A helical minibinder against a putative transcriptional regulator from Hoeflea

The starting design is a 79-residue minibinder that lays its second and third helices against a putative transcriptional regulator from an unclassified Hoeflea. The target sequence may represent one domain of that protein. All structures and effects on binding described here are computed, not measured, and may be mistaken.

Target: MMKMNSAVKVFSVLAHEGRVQLLQTLVQAGDKGSSVSALADAIGQNLKTVSAQLLLMADAELVIARREGKQMIYCAQYETLGALFSFIMHDCCGGNEDLRRTVQRVCKC

Starting design: GLKEAFDEVIEVLEEVMEEAKKLKGEGKKLFSILSDFRNVFKLAKKKKMSKKRRKAIIKLLKAFKDFLKALKKFVKKQN

Predicted structure:
Amino acid sequence: MMKMNSAVKVFSVLAHEGRVQLLQTLVQAGDKGSSVSALADAIGQNLKTVSAQLLLMADAELVIARREGKQMIYCAQYETLGALFSFIMHDCCGGNEDLRRTVQRVCKC
Amino acid sequence: GLKEAFDEVIEVLEEVMEEAKKLKGEGKKLFSILSDFRNVFKLAKKKKMSKKRRKAIIKLLKAFKDFLKALKKFVKKQN
Repeated sequence: MMKMNSAVKVFSVLAHEGRVQLLQTLVQAGDKGSSVSALADAIGQNLKTVSAQLLLMADAELVIARREGKQMIYCAQYETLGALFSFIMHDCCGGNEDLRRTVQRVCKC
Repeated sequence: GLKEAFDEVIEVLEEVMEEAKKLKGEGKKLFSILSDFRNVFKLAKKKKMSKKRRKAIIKLLKAFKDFLKALKKFVKKQN
């Protein structure tokens, strides 16, 4: 279960257009993820900027990194997004029936 | 106060919802999620809360509002 401080941290990290764009790009990349250089190319930003943004996102558990050879590959952590959504819906309404239906709707593709 | 924080977030939510309407395809999903947040916040605005919980929620709403402003900019560029 996500805590208040974690939710504040995630929203604070996502309070940046470039990091929203990075997150959307990684969501589209799926489980394969993307290298820092591929992400920089995709969003039209330099490597150092993108690397710094990804480190901030990883600290907030929005993304996870793995090493593949000399490259770092980043993937979105969908569990964090789901937990964030559930925290907002649950914490604000405490047992609301609409909250349960909303969470089920978001989880269905 | 708490009521003002909710009002400010709801206002930005409605602005992002208007931008989301302009998107094709995925825009309906984003609009629906934002609409659900708006409904939850309208209900939460009416609830009694302890002083400690009010302070925590205000901090959360400020961070959420800043996120919504960034999301608005992102969504506008997708049009």

On the binder's second helix, Ile33, Phe37, Val40, Phe41 and Ala44 cover a nonpolar stretch of the target that includes Phe85, Ile88, Met89, Cys92 and Cys93. The third helix runs along the target's Met4, Val8, Phe11 and Leu14 and ends near its Glu17 and Val20. Salt bridges join binder Asp36 to target Arg105 and binder Lys77 to target Glu17. Each design below is made from the best design so far and compared with it.

Design 1. With A44V and F67L together, the design ranks far lower, and the model finds no reliable way to place it. Binder Ala44, on the second helix, had rested against target Cys92, and Phe67, on the third, against target Phe11 and Leu14. Valine may crowd the first site or leucine underfill the second, but the two effects cannot be separated.

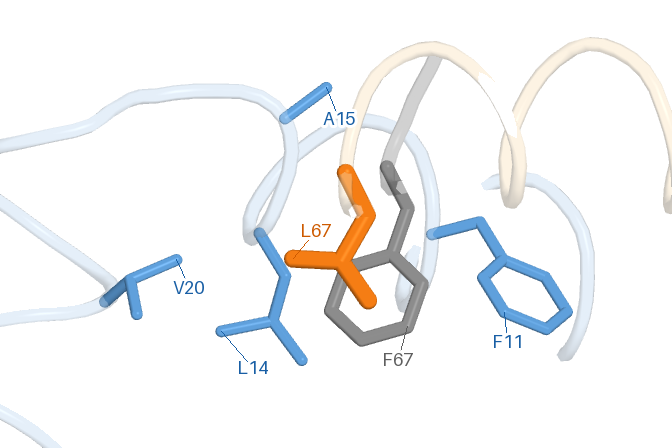
F67L beside target Phe11, Leu14, Ala15 and Val20, with the old side chain in gray, the new one in orange and target residues in blue. In every panel, a dashed line is a polar contact in that particular model; only those that persist from model to model count as bonds in the text.

Design 2. The pair D36N and F41H is far inferior by the score, and its placement is uncertain. Both lie on the second helix. Asparagine lacks the charge that paired Asp36 with target Arg105, and histidine puts a polar ring where Phe41 met target Ile88 and Cys92. Either could account for the decline.

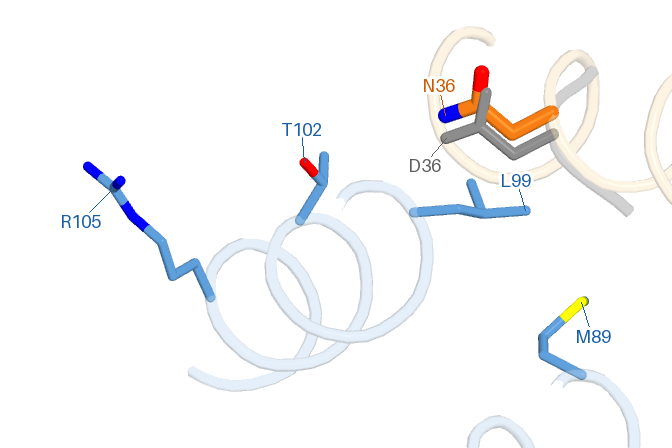
D36N with target Met89, Leu99, Thr102 and Arg105.

Design 3. L60F ranks higher and becomes the best design so far. On the third helix, phenylalanine keeps leucine's contacts with target Met4, Ala7, Val8, Phe11 and Phe87 and also reaches Cys92, so the larger ring probably fills this hydrophobic hollow more completely. Nearby contacts shift as well. Binder Phe6 and Phe41 now touch target Cys93, while Val40 leaves it and Lys47 loses a hydrogen bond to its backbone. Binder Asp36 trades target Thr102 for Met89.

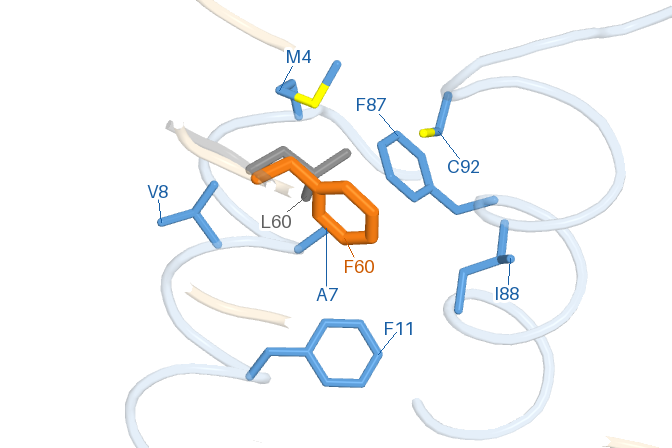
L60F among target Met4, Ala7, Val8, Phe11, Phe87, Ile88 and Cys92.

Design 4. K73D makes the design less likely to bind, by the model. This third-helix position lies against target Glu17 both before and after the substitution. Aspartate sets a negative charge beside the glutamate where lysine offered a positive one, and repulsion is the likely cost.

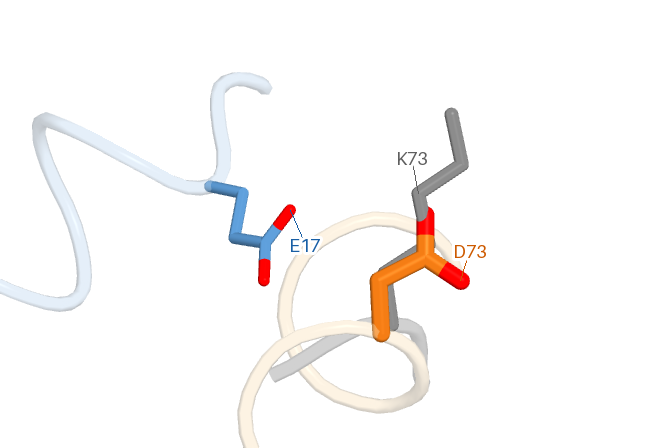
K73D next to target Glu17.

Design 5. By the score, K77Y is far inferior, and no dependable binding arrangement emerges. Lys77, near the end of the third helix, had lain along target Glu17 and formed a salt bridge with it. Tyrosine is bulky and neutral, so the result suggests that the charge pair helps secure this end of the binder.

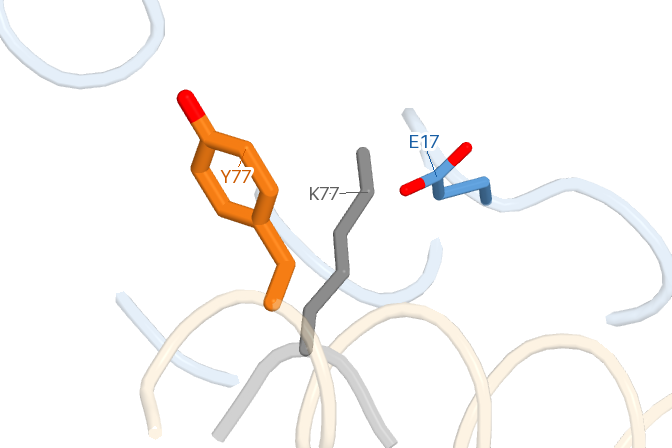
K77Y next to target Glu17.

Design 6. The design carrying V40A ranks far lower. Alanine still touches target Met89 from the second helix, as valine did, so a lost partner does not explain the fall. The smaller side chain may leave the hydrophobic packing looser.

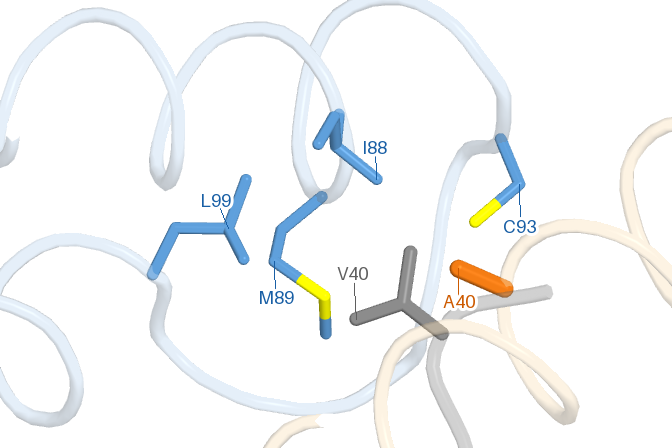
V40A with target Ile88, Met89, Cys93 and Leu99.

Design 7. L43I is about level by the score and is not carried forward. Leu43, on the second helix, only grazed target Leu99, and isoleucine makes no lasting contact. A position so peripheral apparently accepts either shape.

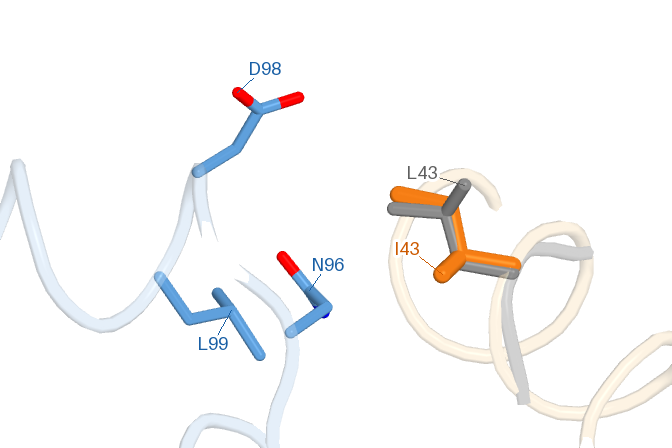
L43I near target Asn96, Asp98 and Leu99.

Design 8. F6I leaves the design about as likely to bind, by the model, and Phe6 is retained. From the first helix, the ring had reached target Cys93, whereas the shorter isoleucine has no stable hold on the target. That contact seems to contribute little.

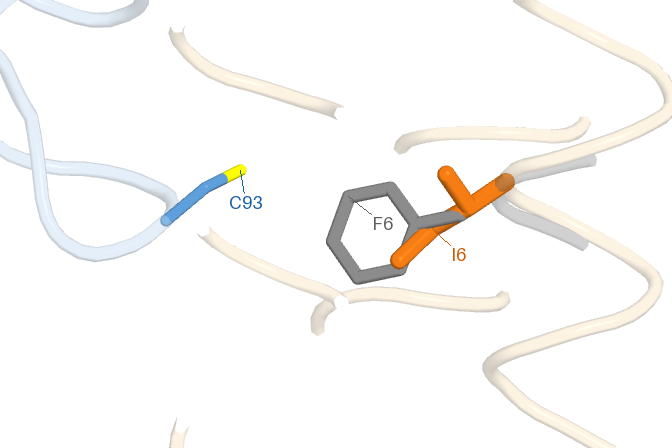
F6I near target Cys93.

Design 9. With R53Q the ranking is essentially unchanged, and the arginine stays. Arg53, on the third helix, had hydrogen-bonded to the backbone of target Asp91 and Cys92, and glutamine keeps no consistent contact. Such bonds may be worth little because water can satisfy the same groups.

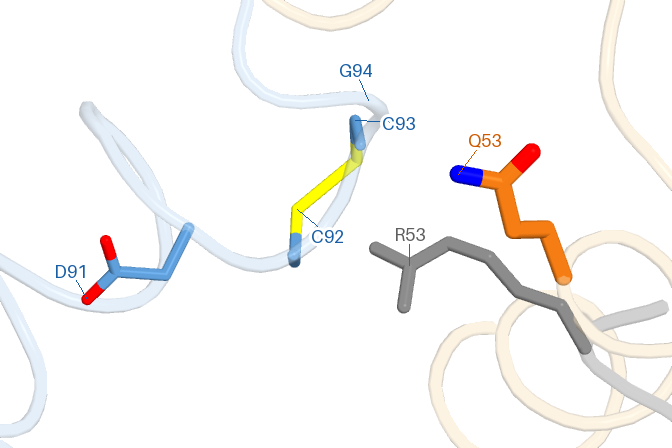
R53Q near target Asp91, Cys92, Cys93 and Gly94.

Design 10. L71I proves far inferior by the score. Leu71, on the third helix, had only brushed target Val20. Isoleucine sits more fully against it, while binder Ala56 loses touch with target Met4. These changes hardly explain so large a decline. Isoleucine branches close to the backbone and may disturb the helix or its seating.

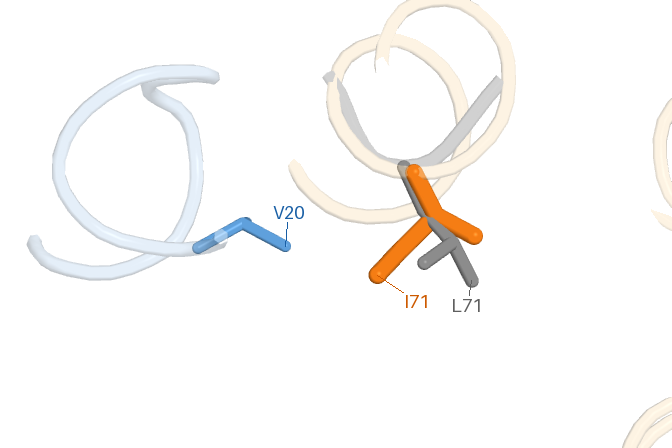
L71I beside target Val20.

Design 11. Combining F37I with F60N gives a design far less likely to bind, by the model, with no trustworthy placement. Phe37, on the second helix, had covered target Phe85, Ile88 and Met89, and Phe60 had filled the hollow around target Phe11 and Phe87. Isoleucine remains hydrophobic, whereas asparagine is small and polar. Chemistry makes F60N the stronger suspect, though this design does not isolate it.

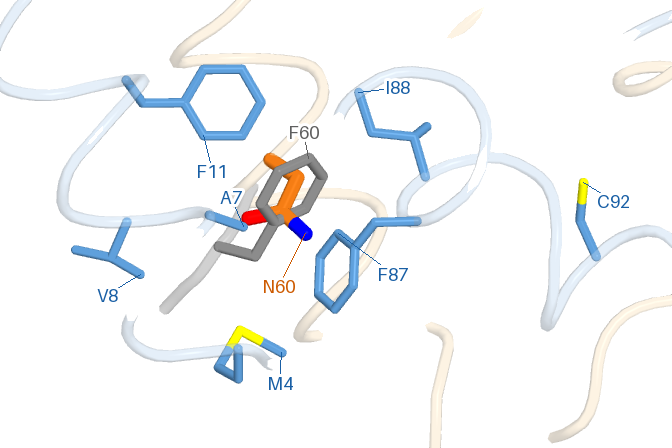
F60N among target Met4, Ala7, Val8, Phe11, Phe87, Ile88 and Cys92.

Design 12. D66V ranks far lower, and the model cannot settle on a complex. Asp66, on the third helix, had only slight contact with target Ala15, which leaves the result largely unexplained. The loss of charge or valine's modest helix-forming tendency could be involved.

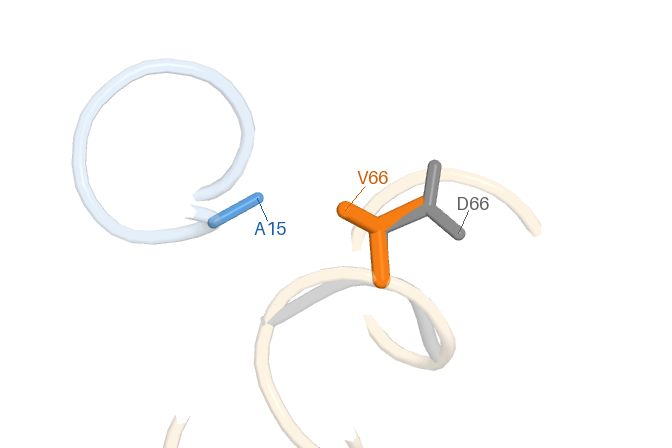
D66V near target Ala15, with the variant laid onto the earlier design's pose.

Design 13. By the model, A70K is far less likely to bind, and its position on the target is unresolved. Ala70 had fitted against the target loop at Ala15 and His16. The third helix probably passes too close here to accommodate a long, charged lysine.

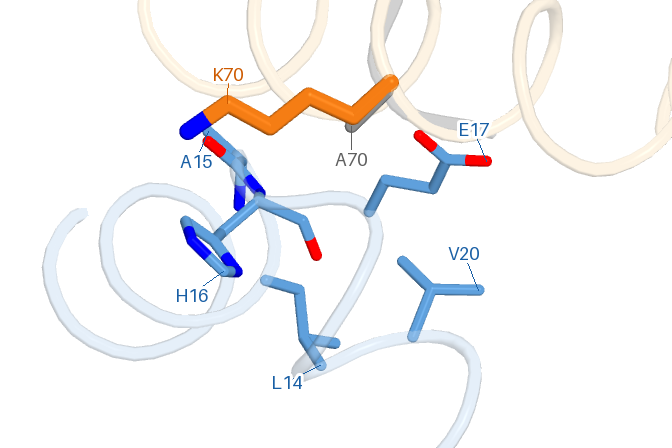
A70K with target Leu14, Ala15, His16, Glu17 and Val20, with the variant laid onto the earlier design's pose.

Design 14. A44M and K77D together are far inferior by the score. Ala44 had touched target Cys93. Methionine meets Asp91 and Cys92 instead, and binder Phe6 and Phe41 also lose Cys93. Binder Asp77 replaces the salt bridge to target Glu17 with a pairing of like charges. Design 5 shows that replacing Lys77 alone can be costly, so the methionine's share is unknown.

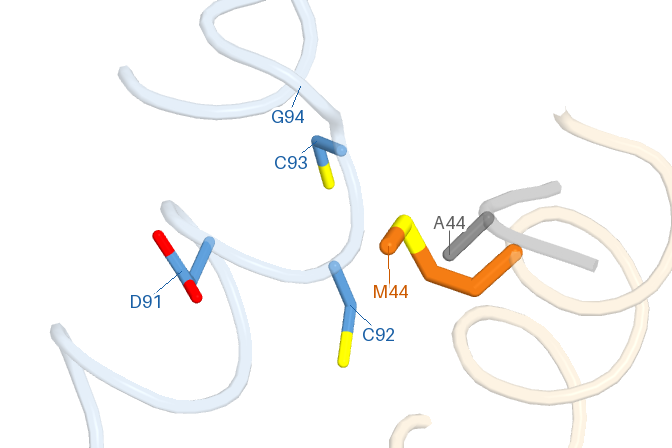
A44M with target Asp91, Cys92, Cys93 and Gly94.

Design 15. F37I with A56E ranks higher, and both substitutions are carried forward. Binder Ile37 keeps target Phe85 and Ile88 but gives up Met89, which binder Asp36 also leaves. On the third helix, Glu56 touches target Met4 as alanine did. The contacts offer no clear reason for the gain, and neither substitution can be credited alone. That Ile37 is acceptable here strengthens the suspicion against F60N in design 11.

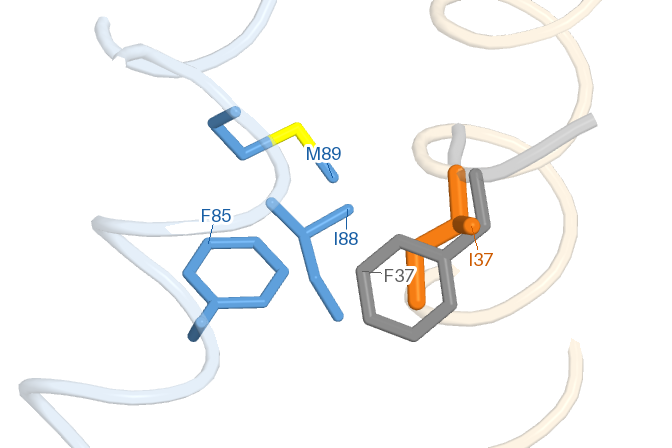
F37I with target Phe85, Ile88 and Met89.

Design 16. With F64N, the design is far less likely to bind, by the model. Phe64, on the third helix, had spanned target Phe11 and Ile88, while asparagine touches only Phe11. A small polar amide probably cannot replace the ring that connects these hydrophobic surfaces.

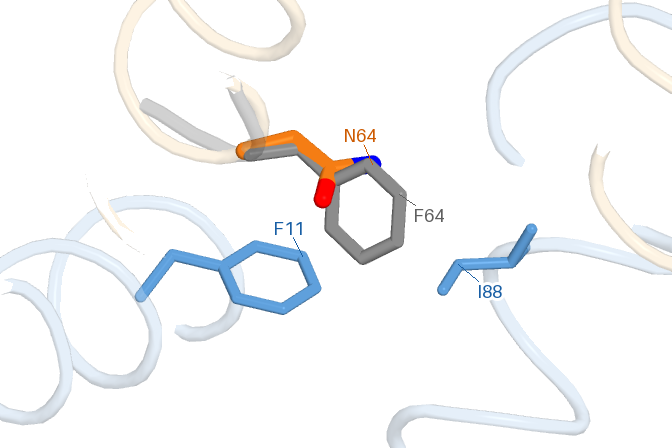
F64N with target Phe11 and Ile88.

The best design overall is design 15, which carries F37I, A56E and L60F. It ranks far higher than the starting design, and its interface is predicted with confidence.

Final design: GLKEAFDEVIEVLEEVMEEAKKLKGEGKKLFSILSDIRNVFKLAKKKKMSKKRRKEIIKFLKAFKDFLKALKKFVKKQN

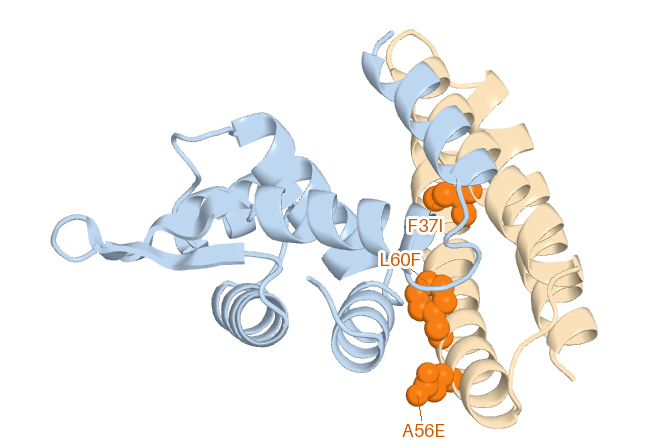
The whole final complex, with the target in pale blue, the binder in pale orange and the side chains that differ from the start as orange spheres.

The predictions favor a binder with large nonpolar side chains over the target surface around Phe11, Phe87 and Ile88. Phenylalanine is preferred to leucine at binder position 60 and to asparagine at 64. Along the target's Phe85 to Cys93 stretch, valine is favored over alanine at binder position 40, and isoleucine can serve at 37, at least alongside Glu56. Binder Phe41, Ala44 and Phe67 also lie in the interface, but were changed only in pairs, so their individual requirements remain uncertain.

Farther along the third helix, the predictions favor a small residue at binder position 70, against the target loop, and lysines at 73 and 77, facing target Glu17. They disfavor acidic groups near that glutamate and small polar groups in the hydrophobic center. Binder positions 6, 43 and 53 tolerate the substitutions tried. Light contact does not guarantee such freedom, however, since valine in place of binder Asp66 and isoleucine in place of Leu71 are both strongly disfavored.